# Editing an antibody Fv against a DUF2188 domain-containing protein

The target was a DUF2188 domain-containing protein: MQSEMIDVHSLREARALAAACANAEDASVWRWFSGLLESGKIRWCLSHDGWLVTVNHRHVATAASFDDAIRAAKAQSNFMPT

The starting Fv, numbered sequentially along each chain, was: VH: QVQLQESGPGLVKPSETLSLTCTVSGFSLFNLGIHWVRQAPGKGLEWLGVIDLDEDSYYNTPFTSRLTISVDTSKNQFSLKLSSVTAADTAVYYCAREEILYFDHWGQGTLVTVSS VL: EIVLTQSPDFQSVTPKEKVTITCRASQSVSSLLHWYQQKPDQSPKLLIKHASTLQSGIPSRFSGSGSGTDFTLTINSLEAEDAATYYCQQGYSDVWTFGQGTKLEIK

Computed backbone of the complex, before any changes:
Amino acid sequence: MQSEMIDVHSLREARALAAACANAEDASVWRWFSGLLESGKIRWCLSHDGWLVTVNHRHVATAASFDDAIRAAKAQSNFMPT
Amino acid sequence: QVQLQESGPGLVKPSETLSLTCTVSGFSLFNLGIHWVRQAPGKGLEWLGVIDLDEDSYYNTPFTSRLTISVDTSKNQFSLKLSSVTAADTAVYYCAREEILYFDHWGQGTLVTVSS
Amino acid sequence: EIVLTQSPDFQSVTPKEKVTITCRASQSVSSLLHWYQQKPDQSPKLLIKHASTLQSGIPSRFSGSGSGTDFTLTINSLEAEDAATYYCQQGYSDVWTFGQGTKLEIK
Repeated sequence: MQSEMIDVHSLREARALAAACANAEDASVWRWFSGLLESGKIRWCLSHDGWLVTVNHRHVATAASFDDAIRAAKAQSNFMPT
Repeated sequence: QVQLQESGPGLVKPSETLSLTCTVSGFSLFNLGIHWVRQAPGKGLEWLGVIDLDEDSYYNTPFTSRLTISVDTSKNQFSLKLSSVTAADTAVYYCAREEILYFDHWGQGTLVTVSS
Repeated sequence: EIVLTQSPDFQSVTPKEKVTITCRASQSVSSLLHWYQQKPDQSPKLLIKHASTLQSGIPSRFSGSGSGTDFTLTINSLEAEDAATYYCQQGYSDVWTFGQGTKLEIK
């Protein structure tokens, strides 16, 4: 009972930190993506090799899911939205 | 209906600048690239470069010092200038619309002859 | 620069036959390989995009296959109107390239 209450509080703090880190990472990816989308610099399509992403008319990533493809594209690109 | 049309002088003297215009209509220019491709008589296709509405451009390596591609969004016109031309620059010049890394529409092409 | 080498350079073909054209890339282009048809005095026309996707309005006798370095354009049951030059194109690298072309003629 006391052990479970301590474990529950410790688990809540760990989950809150993990959620905050994931949210910050997602927000960074979203801001990068949104900036390029609004300037017309990022495009994508589904091909038989997966989701293909282009930045500035250049292939930057292909991955099995759209989320993975966008994250890979950000990692490969140093392009900042203008 | 998507249309691209090249225009310009058909004859250019050696050492001068070749100047062409591509007029486009029937589609939004947002996030699309317009490419220039040429074809010497009896030869294959050669990619020259691309530009978008933000004037970000990329050129094929042999042309980086001689080629300028530009856009006038108020006229829906894309321009190509190739300086210091020689007979090797005699070709049909095409503009083409890129979708995602391929060309889905092409202009009719315009022949430019470089001759004295 | 990625070199695309087509085979054959030229082929004389009987109507109704199956025709196979190959394109080999000097390094992997994934599936970013496209096929065009060009008839005399005309601009190129897209047939196949992303290795195997048929462009809207293109007859189903055209098909494409391959990934990486080896690609094939197939015409099942050739028709007279298919006499043309065929080009492959890669959009994988920063510098886009075309194959040297394959000319098909009708016997």

All structures and outcomes here are computed predictions, untested by experiment.

Trial 1. The edits were VH E99->D/VL S30->E, and predicted binding improved over the starting design. In CDR-H3, the shorter aspartate kept the salt bridge to target R43. In CDR-L1, glutamate traded serine's hydrogen bond to target D49 for one to target T62, despite bringing its negative charge close to D49. Either edit or both could have driven the gain. The pair was carried forward as the reference, the design to beat.

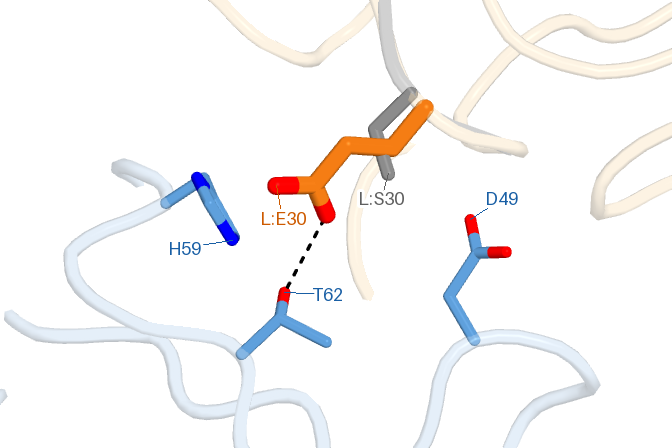
VL S30->E, with the old side chain in gray, the new one in orange and target D49, H59 and T62 in blue. Only one of the repeated predictions is pictured each time, with dashes for its possible hydrogen bonds; a bond that most other predictions lack is treated as absent in the text.

Trial 2. Within CDR-L2, the VL T53->S edit did not appreciably alter predicted affinity. Threonine had only grazed target H48, and serine made no lasting contact. Neighboring VL S52 also lost its hydrogen bond to that histidine, suggesting that this contact contributed little. The reference stayed.

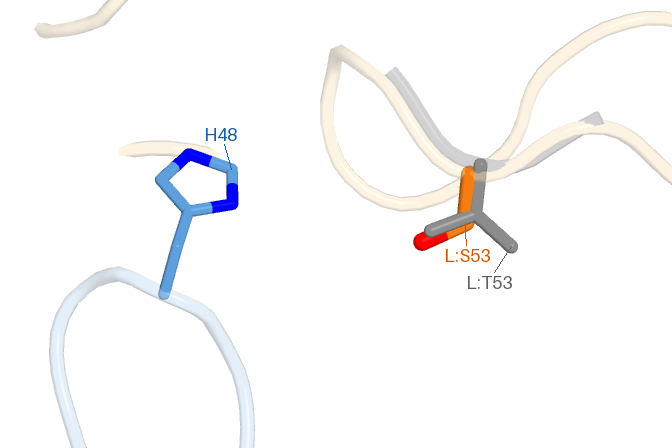
VL T53->S beside target H48.

Trial 3. For the VH N31->Y variant, predicted affinity stayed level with the reference. Asparagine and tyrosine both rested against target G40 and R43, so this CDR-H1 position accommodated a ring without finding new partners for it. The edit was not kept.

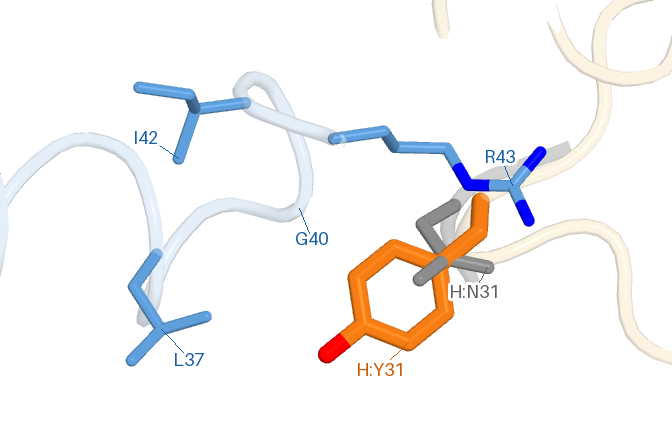
VH N31->Y with target L37, G40, I42 and R43.

Trial 4. With VL S31->Y in place, the design was predicted to bind less well than the reference. The CDR-L1 serine had held target D49 through two hydrogen bonds, one involving backbone, whereas tyrosine merely leaned against it. Packing was probably a poor substitute for hydrogen bonding at this acidic loop residue, and serine stayed.

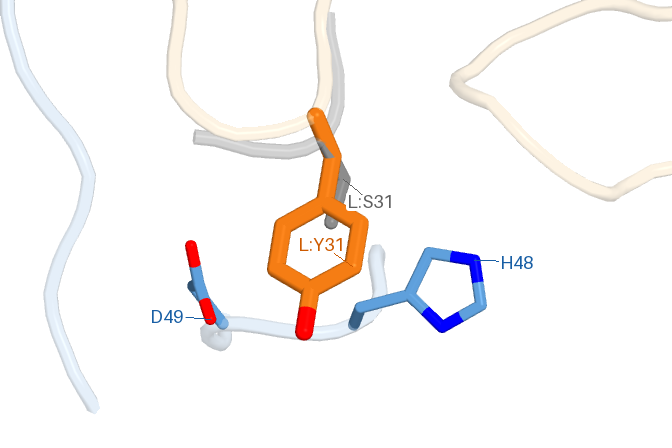
VL S31->Y with target H48 and D49.

Trial 5. The edits were VH D52->W/VL E30->Y, and predicted binding weakened. In CDR-H2, tryptophan stayed against target H57 and hydrogen-bonded to it, but the salt bridges from VH D52 and VH D56 to target K41 disappeared. The CDR-L1 tyrosine lost glutamate's bond to target T62. New hydrogen bonds from other VH residues to target R43, H57 and R58 apparently did not compensate. Both edits were dropped.

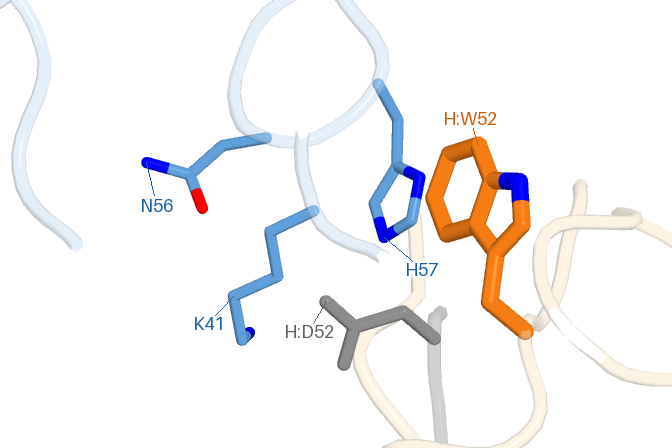
VH D52->W with target K41, N56 and H57.

Trial 6. Together, VH L101->S/VL L32->Y left modelled affinity about where it was. The CDR-H3 leucine had lain against target T54 and H59, contacts that serine gave up. In CDR-L1, tyrosine kept leucine's contacts with target L52 and H59, reached T54 and added a hydrogen bond to H59. The larger residue may have filled in for the smaller one, although CDR-H1 also lost packing around target S39 and G40. The reference was retained.

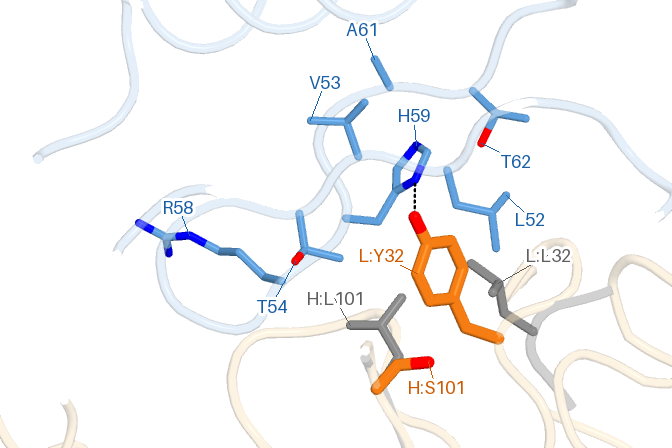
VH L101->S/VL L32->Y with target L52, T54, H59 and nearby residues.

Trial 7. For the VH I100->W/VH L101->S variant, predicted affinity fell sharply. In the reference, these CDR-H3 residues covered the target's strands, isoleucine at R43, W44 and C45, and leucine at T54 and H59. The variant could not be placed reliably on the target, so its contacts offered no explanation. Tryptophan may have been too bulky, and serine now had no VL Y32 to cover for it. Neither edit was kept.

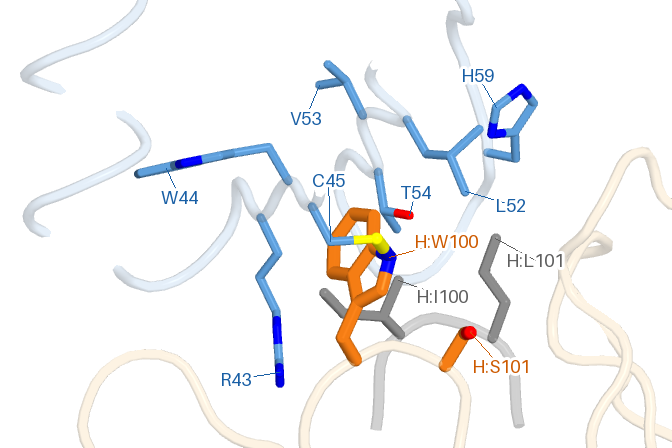
VH I100->W/VH L101->S with target residues including R43, W44, C45, T54 and H59.

Trial 8. Once VL E30->G was made, the reference remained the better predicted binder. Glycine removed the like-charge pairing with target D49, but also the hydrogen bond to target T62. That bond seemed to be worth more than the repulsion cost, though glycine might also have loosened the loop.

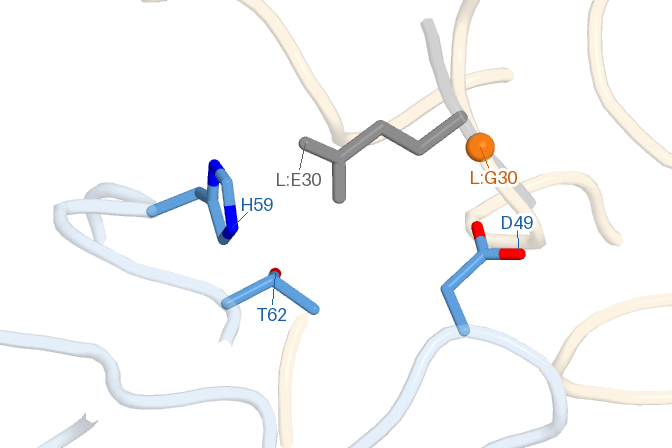
VL E30->G with target D49, H59 and T62.

Trial 9. The edit was VL L32->F, and predicted binding weakened greatly. Phenylalanine kept contact with target L52 and reached S47, but both it and VH L101 lost their packing against target H59. The tyrosine tolerated in trial 6 had a hydroxyl for hydrogen bonding and a smaller residue at VH 101. With neither advantage, a ring may have disrupted the fit around the histidine. The edit was discarded.

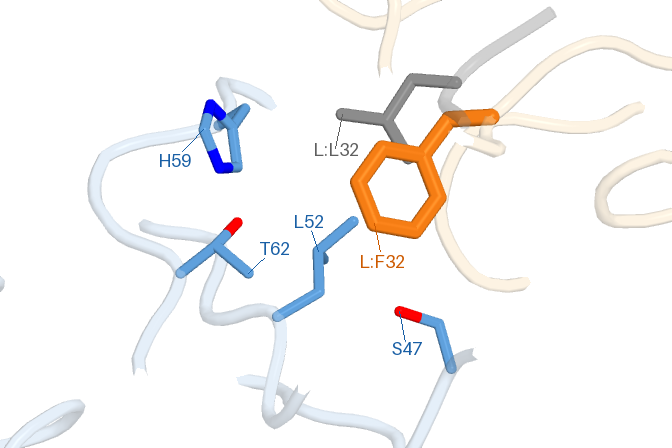
VL L32->F with target S47, L52, H59 and T62.

Trial 10. At the same position, the VL L32->I edit increased predicted affinity. Isoleucine touched target L52 and H59 just as leucine had, so the contacts alone did not explain the gain. Branching closer to the backbone may have suited this strand surface without adding bulk. This design became the reference.

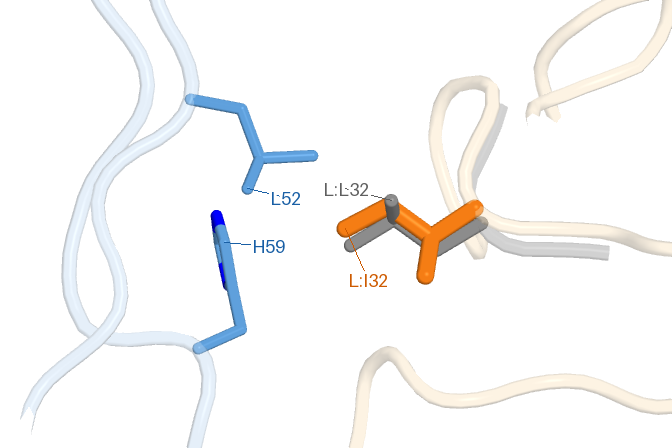
VL L32->I with target L52 and H59.

Trial 11. For the VL G91->A variant, computed affinity held steady. Glycine and alanine at this CDR-L3 position both only brushed target H59, so the extra methyl group appeared to have little to do. The reference did not change.

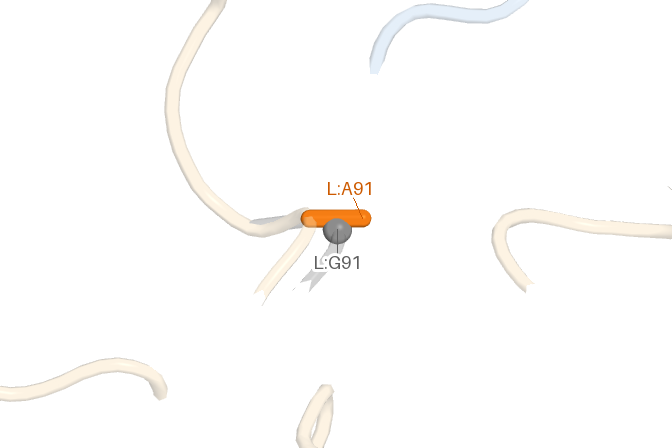
VL G91->A, with no target residue near enough to be drawn.

Trial 12. With VL E30->P/VL S31->K, the design was predicted to fall far behind the reference. Proline lost the hydrogen bond to target T62, while lysine lay against target H48 and D49 without reproducing serine's hydrogen bonds or forming a salt bridge. Framework residue VL S67 also lost its bond to target D49, and VH L101 came away from target H59. An opposite charge was apparently no replacement for this polar network, and both edits were dropped.

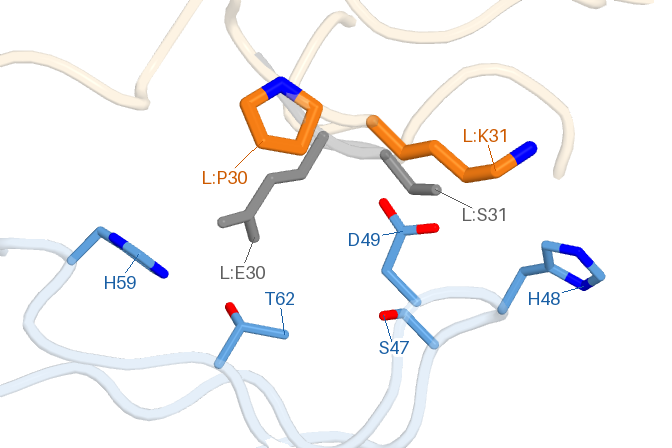
VL E30->P/VL S31->K with target S47, H48, D49, H59 and T62.

Trial 13. The edit was VL E30->Y, this time alone, and predicted binding weakened. Glutamate had packed against target D49 and T62 and hydrogen-bonded to the latter. Tyrosine only skimmed target D49, which also lost its bond from VL S67. The edit was not kept, and its cost here meant that the decline in trial 5 could not be pinned on VH D52->W.

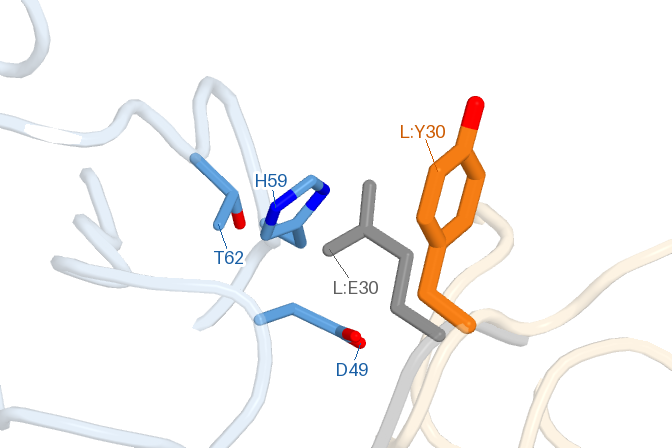
VL E30->Y with target D49, H59 and T62.

Trial 14. In combination, VH F30->Q/VL E30->N decreased expected affinity. The CDR-H1 phenylalanine had covered target E38, S39 and G40, where a helix runs into a loop, and glutamine found no stable contact there. Asparagine in CDR-L1 seemed too short to hold target T62, and VH N31 slipped off target R43. The two effects could not be separated, and the reference stood.

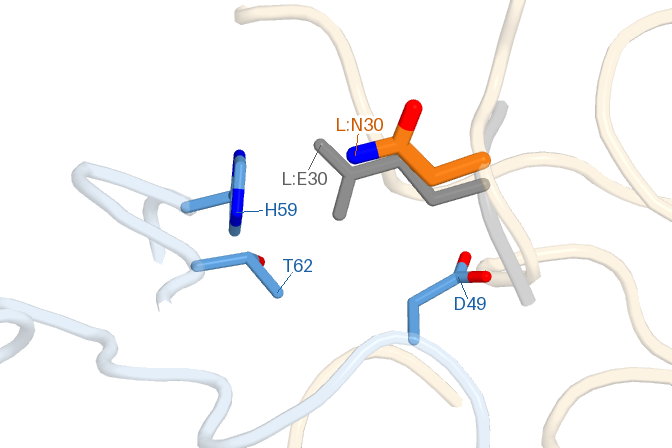
VL E30->N with target D49, H59 and T62.

Trial 15. For the VH E98->D/VL D94->S variant, predicted affinity stayed about level. The shorter CDR-H3 acid kept its hydrogen bond to target H57 but no longer packed against it, and the CDR-L3 serine gave up a salt bridge to target R58. Those losses were either minor or offset, perhaps by a new hydrogen bond from VH D52 to target H57. The pair was not adopted.

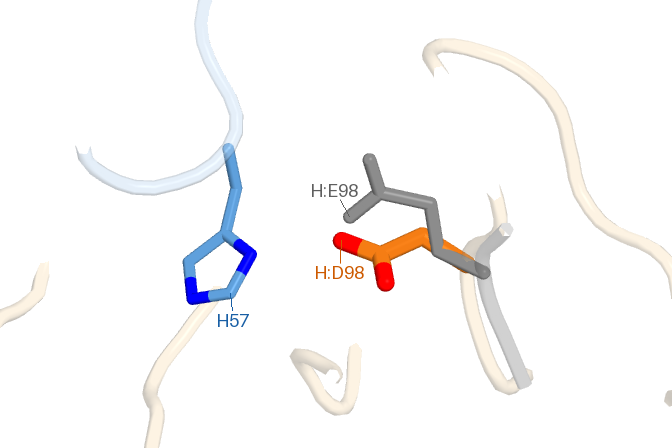
VH E98->D beside target H57.

Trial 16. With VH D54->E/VH D56->G, the design was predicted to be a weaker binder than the reference. Both CDR-H2 aspartates had formed salt bridges with target K41. Glutamate made only glancing contact despite its matching charge, glycine made no steady contact, and the bridge from VH D52 vanished too. This suggested that the acids worked as a precisely arranged cluster. Neither edit was kept.

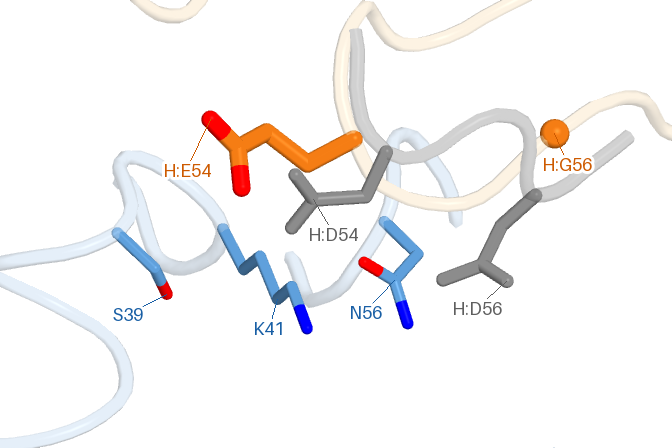
VH D54->E/VH D56->G with target S39, K41 and N56.

The best design overall came from trial 10 and carried VH E99->D/VL S30->E/VL L32->I. It was predicted to bind far better than the start, with moderate confidence in the modelled interface.

Its sequence was: VH: QVQLQESGPGLVKPSETLSLTCTVSGFSLFNLGIHWVRQAPGKGLEWLGVIDLDEDSYYNTPFTSRLTISVDTSKNQFSLKLSSVTAADTAVYYCAREDILYFDHWGQGTLVTVSS VL: EIVLTQSPDFQSVTPKEKVTITCRASQSVESILHWYQQKPDQSPKLLIKHASTLQSGIPSRFSGSGSGTDFTLTINSLEAEDAATYYCQQGYSDVWTFGQGTKLEIK

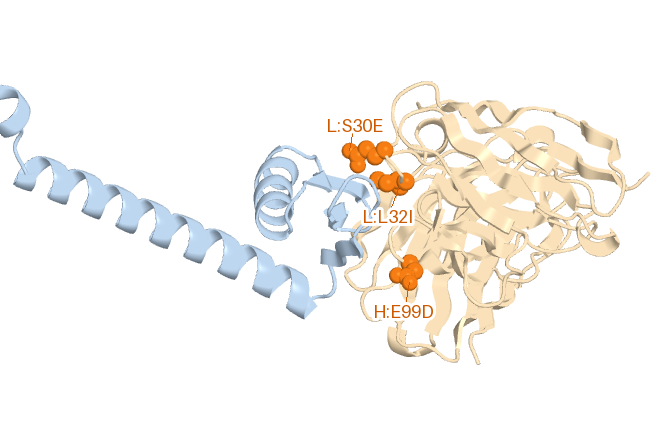
The final complex, with the target in pale blue, the binder in pale orange and the side chains changed from the start as orange spheres.

The predictions favor a binder that covers the target's strands with aliphatic side chains: VH I100 over target R43 to C45, and VH L101 with VL I32 around target L52 and H59. Around that patch, they favor aspartates at VH 52, 54 and 56 for target K41, and acids at VH 98 and 99 for target H57 and R43. In CDR-L1, they favor glutamate at VL 30 to reach target T62 and serine at VL 31 to hydrogen-bond with target D49. The ring of VH F30 probably helps at the helix end, although it and the VH acids were changed only in paired edits.

The changes to avoid, by the same predictions, are those that break up the acidic cluster, surrender the CDR-L1 hydrogen bonds or disturb packing on target H59. No variant that introduced an aromatic ring improved predicted binding, so fit appears to matter more to this target than bulk.